Scientist: The target is ABC-three component system middle component 8, from Bacillales, or possibly one domain of it.

Target sequence: MLIPHKYMNLEKSVLKMSGSIIEVFLNNKTIEFDYLFKIIERKYGIEIYELFIPSLSLLYCLGKINYIVEEDLLEWRNED

The starting binder is a nanobody: QVQLQESGGGSVQAGGSLTLSCAASGYTKYILEMGWFRQAPGKENEGVAAIDVVFGETTYADSVKGRFTISRDNAKDTVYLRMNSLKPEDTAIYYCASENLDTKGGQPQIYWGQGTQVTVSS

In silico complex, binder last:
Amino acid sequence: MLIPHKYMNLEKSVLKMSGSIIEVFLNNKTIEFDYLFKIIERKYGIEIYELFIPSLSLLYCLGKINYIVEEDLLEWRNED
Amino acid sequence: QVQLQESGGGSVQAGGSLTLSCAASGYTKYILEMGWFRQAPGKENEGVAAIDVVFGETTYADSVKGRFTISRDNAKDTVYLRMNSLKPEDTAIYYCASENLDTKGGQPQIYWGQGTQVTVSS
């Protein structure tokens, strides 16, 4: 049995939030995890609790961001 | 840690226009939103317009929609309020405000300017 509506809606929401995260990085090489969370929370409200980690994971898997554990920072990767 | 300096207030006839400016200085790295509030004599403080600093999304009070425009110059940490078709009811002290993250992991705080008087005569 296919459950395409639920899966496809989540992907669209994750892509949308990932785009907003990319917009943050247009003006920021690095940003604290908590600051990014608060910025995106103001735009998406309660949806952040479901979508934020998947959106970061997508950007990480695409090679667009790194996480710097010791400083709790996210860093934009310019893979030239 | 953020200082806000308003300018551009003054007196104008009804139907006229004014542009207010608010320059932010000090620790401006994590400004989340900037906006304008106003207080008329004998009235409560009223939110007028706000702009999200990161995404550029704007919000307006119903009483000013279509007449007022908020904008931001990112290079100067300055927001503007262009006020057109002014009415005597717009007479108030206008305050700039910013919502900031002042410390790593801290709660957002609101900073206020000193205010600038706008007077609209009939």

Where does it sit?

Colleague: On a mostly helical surface, including the target's V24, Y35, K38, I39, R42 and K43, with E32 on a strand. Nanobody numbering here is sequential. All structures and binding outcomes come from prediction, and none is measured.

Scientist: In CDR1, binder Y30 hydrogen-bonds to target E32 and lies against Y35, while binder E33 pairs with target R42. Can I order Y30->A + E33->Y without losing binding?

Colleague: No, predicted binding drops, so the starting design remains the parent, our best so far. The mutant has no reliable pose. Losing the ring, the charge or both could be responsible.

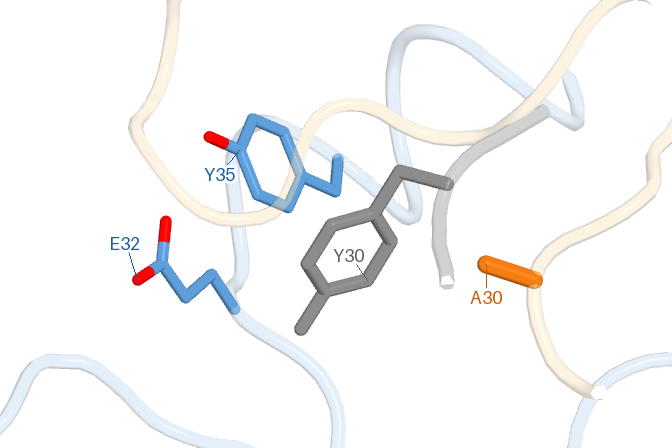
Y30->A near target E32 and Y35, with the old side chain gray, the new one orange and target residues blue. Dashes in these pictures mark polar contacts in a single prediction; a bond that most other predictions lack is treated as absent in the text.

Scientist: L101, in CDR3, rests on target Y35 and K38. Which way does affinity move with L101->W + Y30->I, again replacing the tyrosine beside target E32?

Colleague: Downward, in the prediction. The placement is too uncertain to read contacts, and neither mutation can be blamed individually.

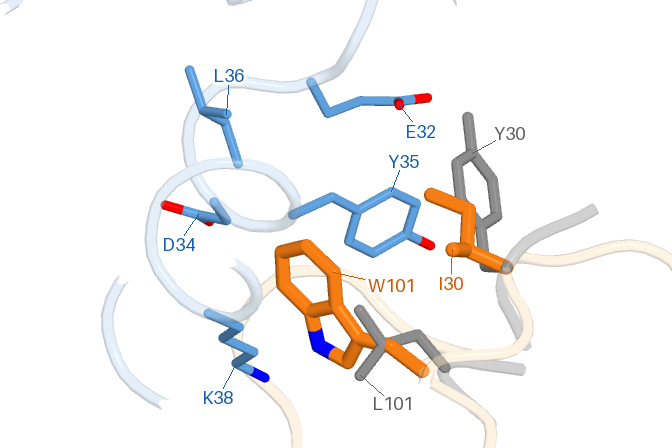
L101->W + Y30->I laid onto the parent's pose, near target E32, D34, Y35, L36 and K38.

Scientist: T103, also in CDR3, makes a backbone hydrogen bond to target Y35. Is T103->F worth it?

Colleague: Not for binding; little change is expected, and the parent stays. With no dependable pose, I can't say what the ring touches.

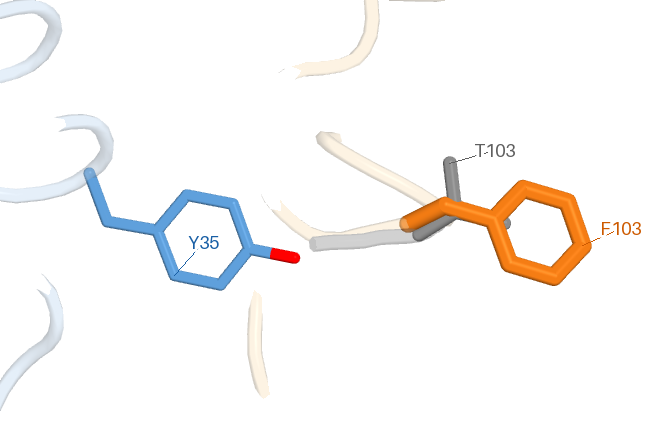
T103->F laid onto the parent's pose, beside target Y35.

Scientist: Back to the leucine on target Y35 and K38. Is L101->F alone safe to order?

Colleague: Yes, predicted binding improves greatly, and this becomes the parent. F101 keeps those partners and reaches target D34. The pose shifts, bringing binder Y30 against target E32, and binder L32 against target Y35 and K38. A flat ring probably covers the tyrosine and the lysine's carbon chain better than leucine does.

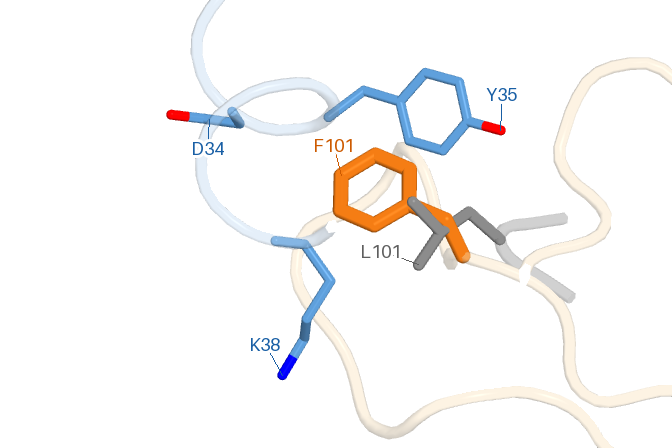
L101->F with target D34, Y35 and K38.

Scientist: I31, in CDR1, only grazes target Y35. Where does I31->L take affinity?

Colleague: Essentially nowhere, as modelled, so I31 stays. L31 makes a backbone hydrogen bond to Y35, but that needs no particular side chain, which may be why the swap matters little.

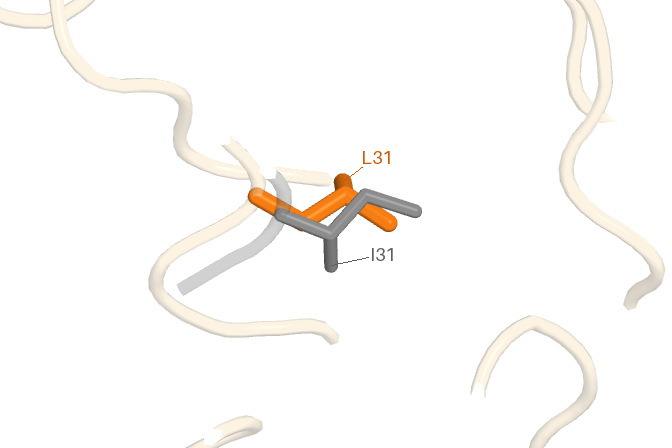
I31->L, with no target residue close enough to draw.

Scientist: Binder E33 lies against target R42 and forms a salt bridge with it. Is E33->Y worthwhile by itself?

Colleague: Probably not; predicted binding falls sharply. Y33 still touches R42 but offers no charge. Binder L32 loses its contact with R42 and binder D52 its salt bridge, though I31 gains a backbone bond to target Y35. The glutamate seems to organize the contacts around that arginine.

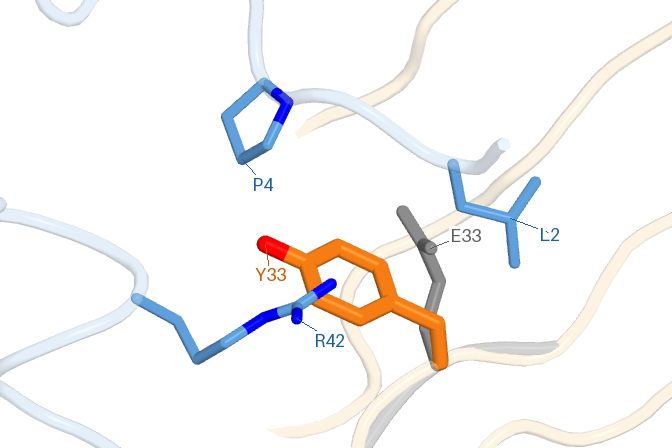
E33->Y with the old binder laid onto the new pose, near target L2, P4 and R42.

Scientist: V54, in CDR2, sits against target I39, and binder T103 now has no consistent partner. Can I order V54->A + T103->R without sacrificing binding?

Colleague: Yes, the models say binding should improve, and this is the new parent. A54 hardly reaches I39, while R103 lies along target E32 and forms salt bridges with it and D34. Matching that acidic patch is the likelier source of the gain, though neither mutation appears alone.

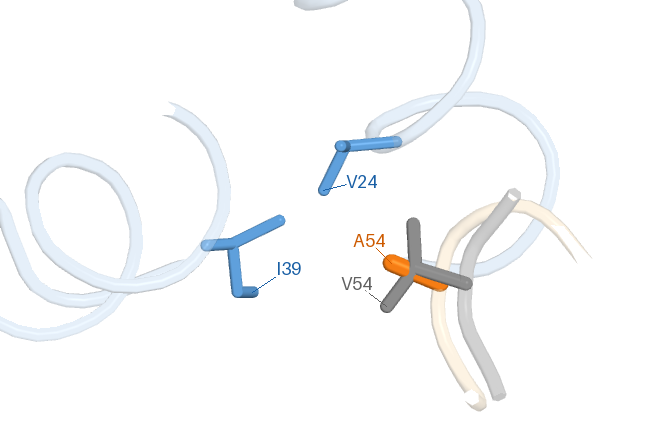
V54->A with target V24 and I39.

Scientist: Binder L32 contacts target Y35, K38 and R42, and F101 covers target D34, Y35 and K38. Which direction for L32->R + F101->R?

Colleague: Steeply downward, by prediction, with no trustworthy pose. Both mutations put positive charge where hydrophobic side chains meet a partly basic surface, so repulsion is plausible.

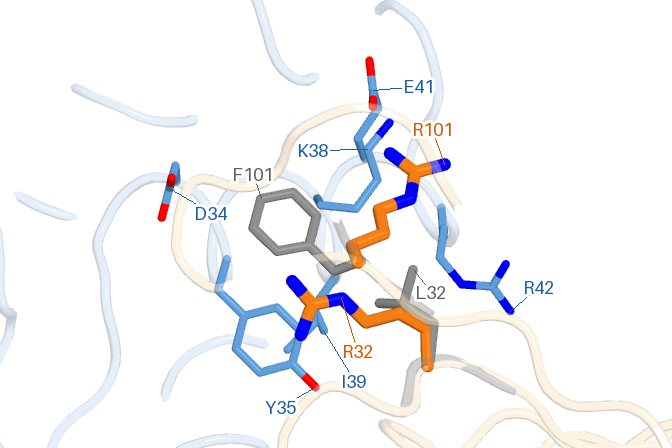
L32->R + F101->R laid onto the parent's pose, near target D34, Y35, K38, I39, E41 and R42.

Scientist: I'm thinking about Y30->S + D52->Y. Y30 touches target E32 and Y35, and D52, in CDR2, pairs with target R42. Worth it?

Colleague: Probably not; a large loss is predicted. No convincing pose emerges. The mutant gives up both a packing ring and a charge partner for R42, and their costs can't be separated.

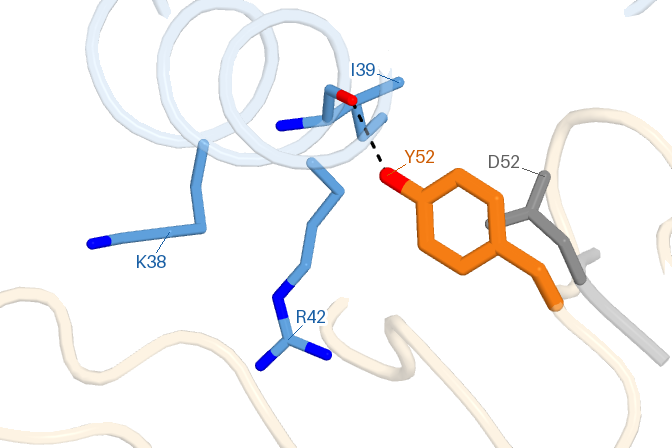
D52->Y near target K38, I39 and R42.

Scientist: Could I safely order L32->V, shortening the leucine that spans target Y35, K38 and R42?

Colleague: No, binding is expected to drop. V32 retains only R42. Valine is hydrophobic too, but apparently lacks the reach for Y35 and K38.

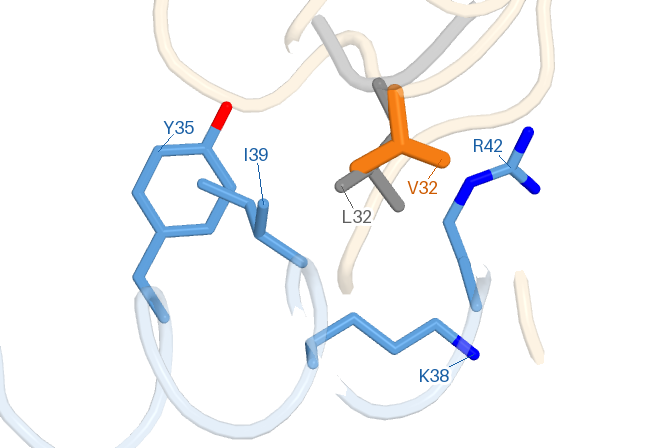
L32->V with target Y35, K38, I39 and R42.

Scientist: Where does affinity go with L32->V + E33->L, which also replaces the acid paired with target R42?

Colleague: Far down from the parent, in the models. Both new side chains touch R42, but the salt bridge and the leucine's other contacts are gone. The loss exceeds that of L32->V alone, again suggesting that position 33 needs its charge.

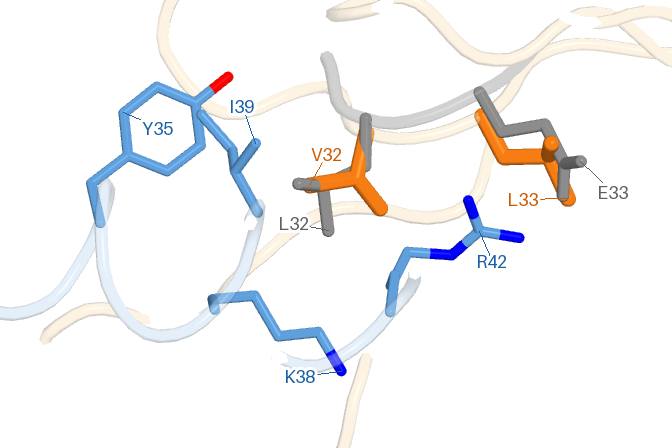
L32->V + E33->L with target Y35, K38, I39 and R42.

Scientist: Is L32->Y worth making, putting a ring where leucine meets target Y35, K38 and R42?

Colleague: Probably not; computed binding falls a long way. Y32 touches the same residues, so the contacts don't explain it. With valine also faring poorly, this spot may select for leucine's size and shape.

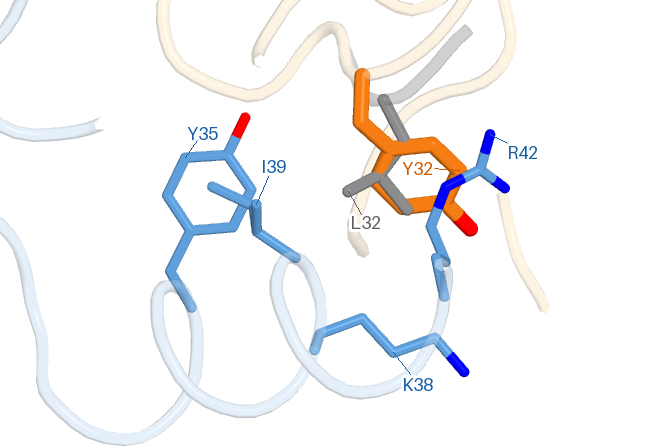
L32->Y with target Y35, K38, I39 and R42.

Scientist: In this parent, CDR1's K29 has a salt bridge to target E32 and a backbone hydrogen bond to Y35. Can I order K29->E and keep binding?

Colleague: No, expect a large drop. The backbone bond survives, but the salt bridge goes. Binder R103 also loses its packing against target E32 and its bridge to D34. An acid facing this acidic patch probably repels it and unsettles neighboring contacts.

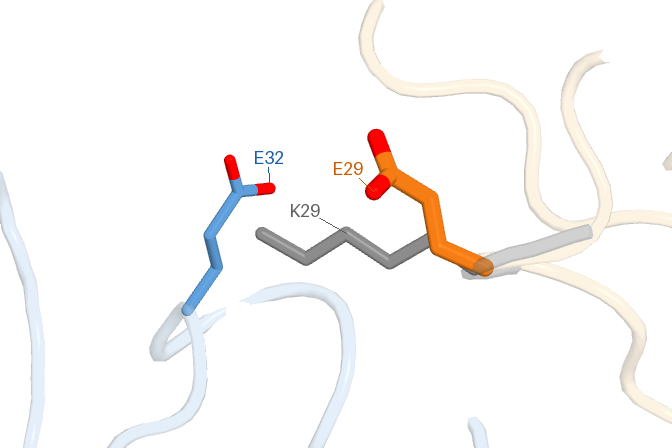
K29->E beside target E32.

Scientist: Binder A54 just brushes target I39. How does affinity respond to A54->E?

Colleague: It is predicted to decline. E54 reaches target V24 and I39, but pressing a charge against hydrophobic side chains likely costs more than the added contact returns. Valine and alanine avoid that penalty.

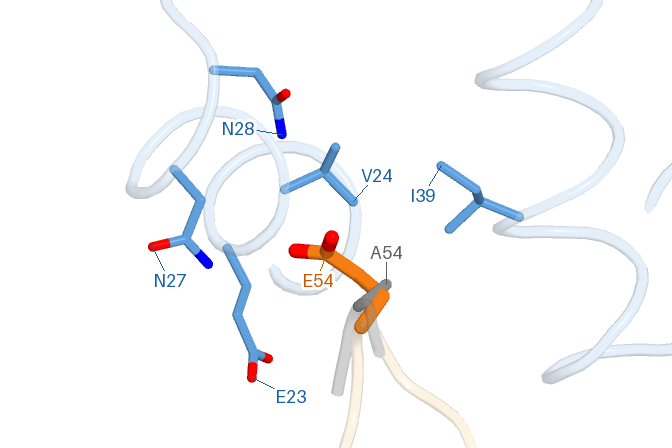
A54->E near target E23, V24, N27, N28 and I39.

Scientist: D52->E + F101->Y lengthens the acid paired with target R42 and adds a hydroxyl to the ring on target D34, Y35 and K38. Worth it?

Colleague: Probably not; predicted binding is much weaker. Y101 keeps its partners, but E52 scarcely meets R42. Binder L32 and F55 pick up target I39 and I40, respectively, while binder R103 loses its E32 packing and D34 bridge. The charge pairs may need precise geometry, though either mutation could be disturbing them.

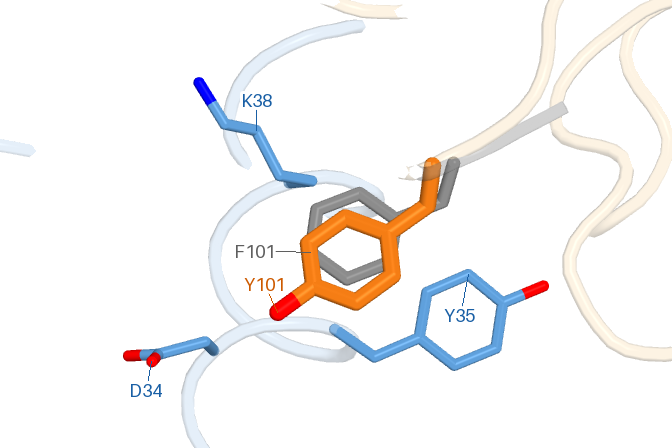
F101->Y with target D34, Y35 and K38.

Scientist: Binder I31 now bonds to target Y35 through the backbone, and L32 still spans Y35, K38 and R42. Can I order I31->T + L32->V without worry?

Colleague: No, modelled binding drops heavily. T31 keeps the backbone bond, V32 holds only R42, and binder D52 loses its bridge to R42. The loss is greater than with L32->V alone, so threonine seems to add a cost, at least alongside valine.

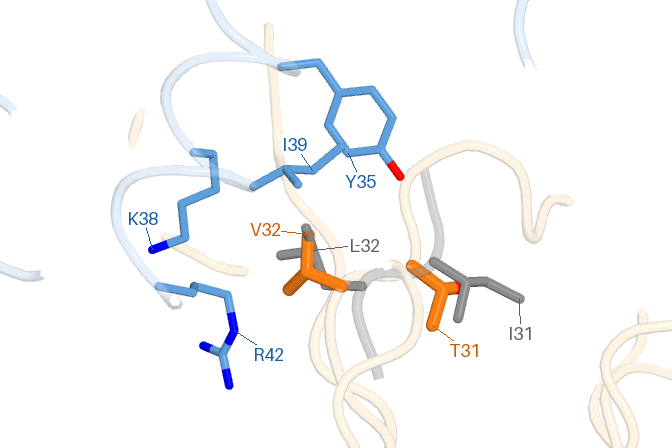
I31->T + L32->V with target Y35, K38, I39 and R42.

Scientist: Which design comes out best overall?

Colleague: The one carrying V54->A + L101->F + T103->R. It is predicted to bind far better than the start, with moderate confidence in the interface.

Its sequence: QVQLQESGGGSVQAGGSLTLSCAASGYTKYILEMGWFRQAPGKENEGVAAIDVAFGETTYADSVKGRFTISRDNAKDTVYLRMNSLKPEDTAIYYCASENFDRKGGQPQIYWGQGTQVTVSS

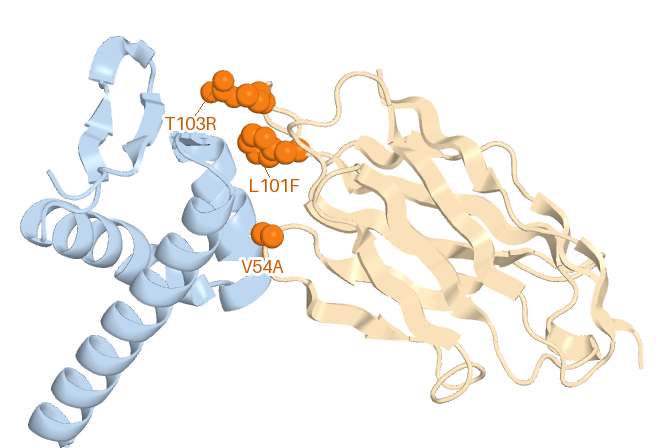
The whole final complex, with the target pale blue, the binder pale orange and side chains that differ from the start as orange spheres.

Scientist: So what does this target want from a binder?

Colleague: The predictions favor a fitted hydrophobic center flanked by matched charges. Over target Y35 and K38, they favor phenylalanine at binder position 101 and leucine at 32. Binder Y30 also lies on Y35, though it is never changed alone.

Target R42 is met by acids, the binder's E33, D52 and E99, and target K43 by binder E57. The target's acidic E32 and D34 suit positive side chains, here K29 and R103. Binder F55 covers the patch around target V24 and I39. F55, E57 and E99 are never varied, so their importance is inferred from contacts alone.

The models argue against removing the charge at binder position 33, placing acids at 29 or 54, and swapping L32 for a shorter or aromatic side chain. Touching more of the target is not enough: shape and charge appear to need to suit the residues touched.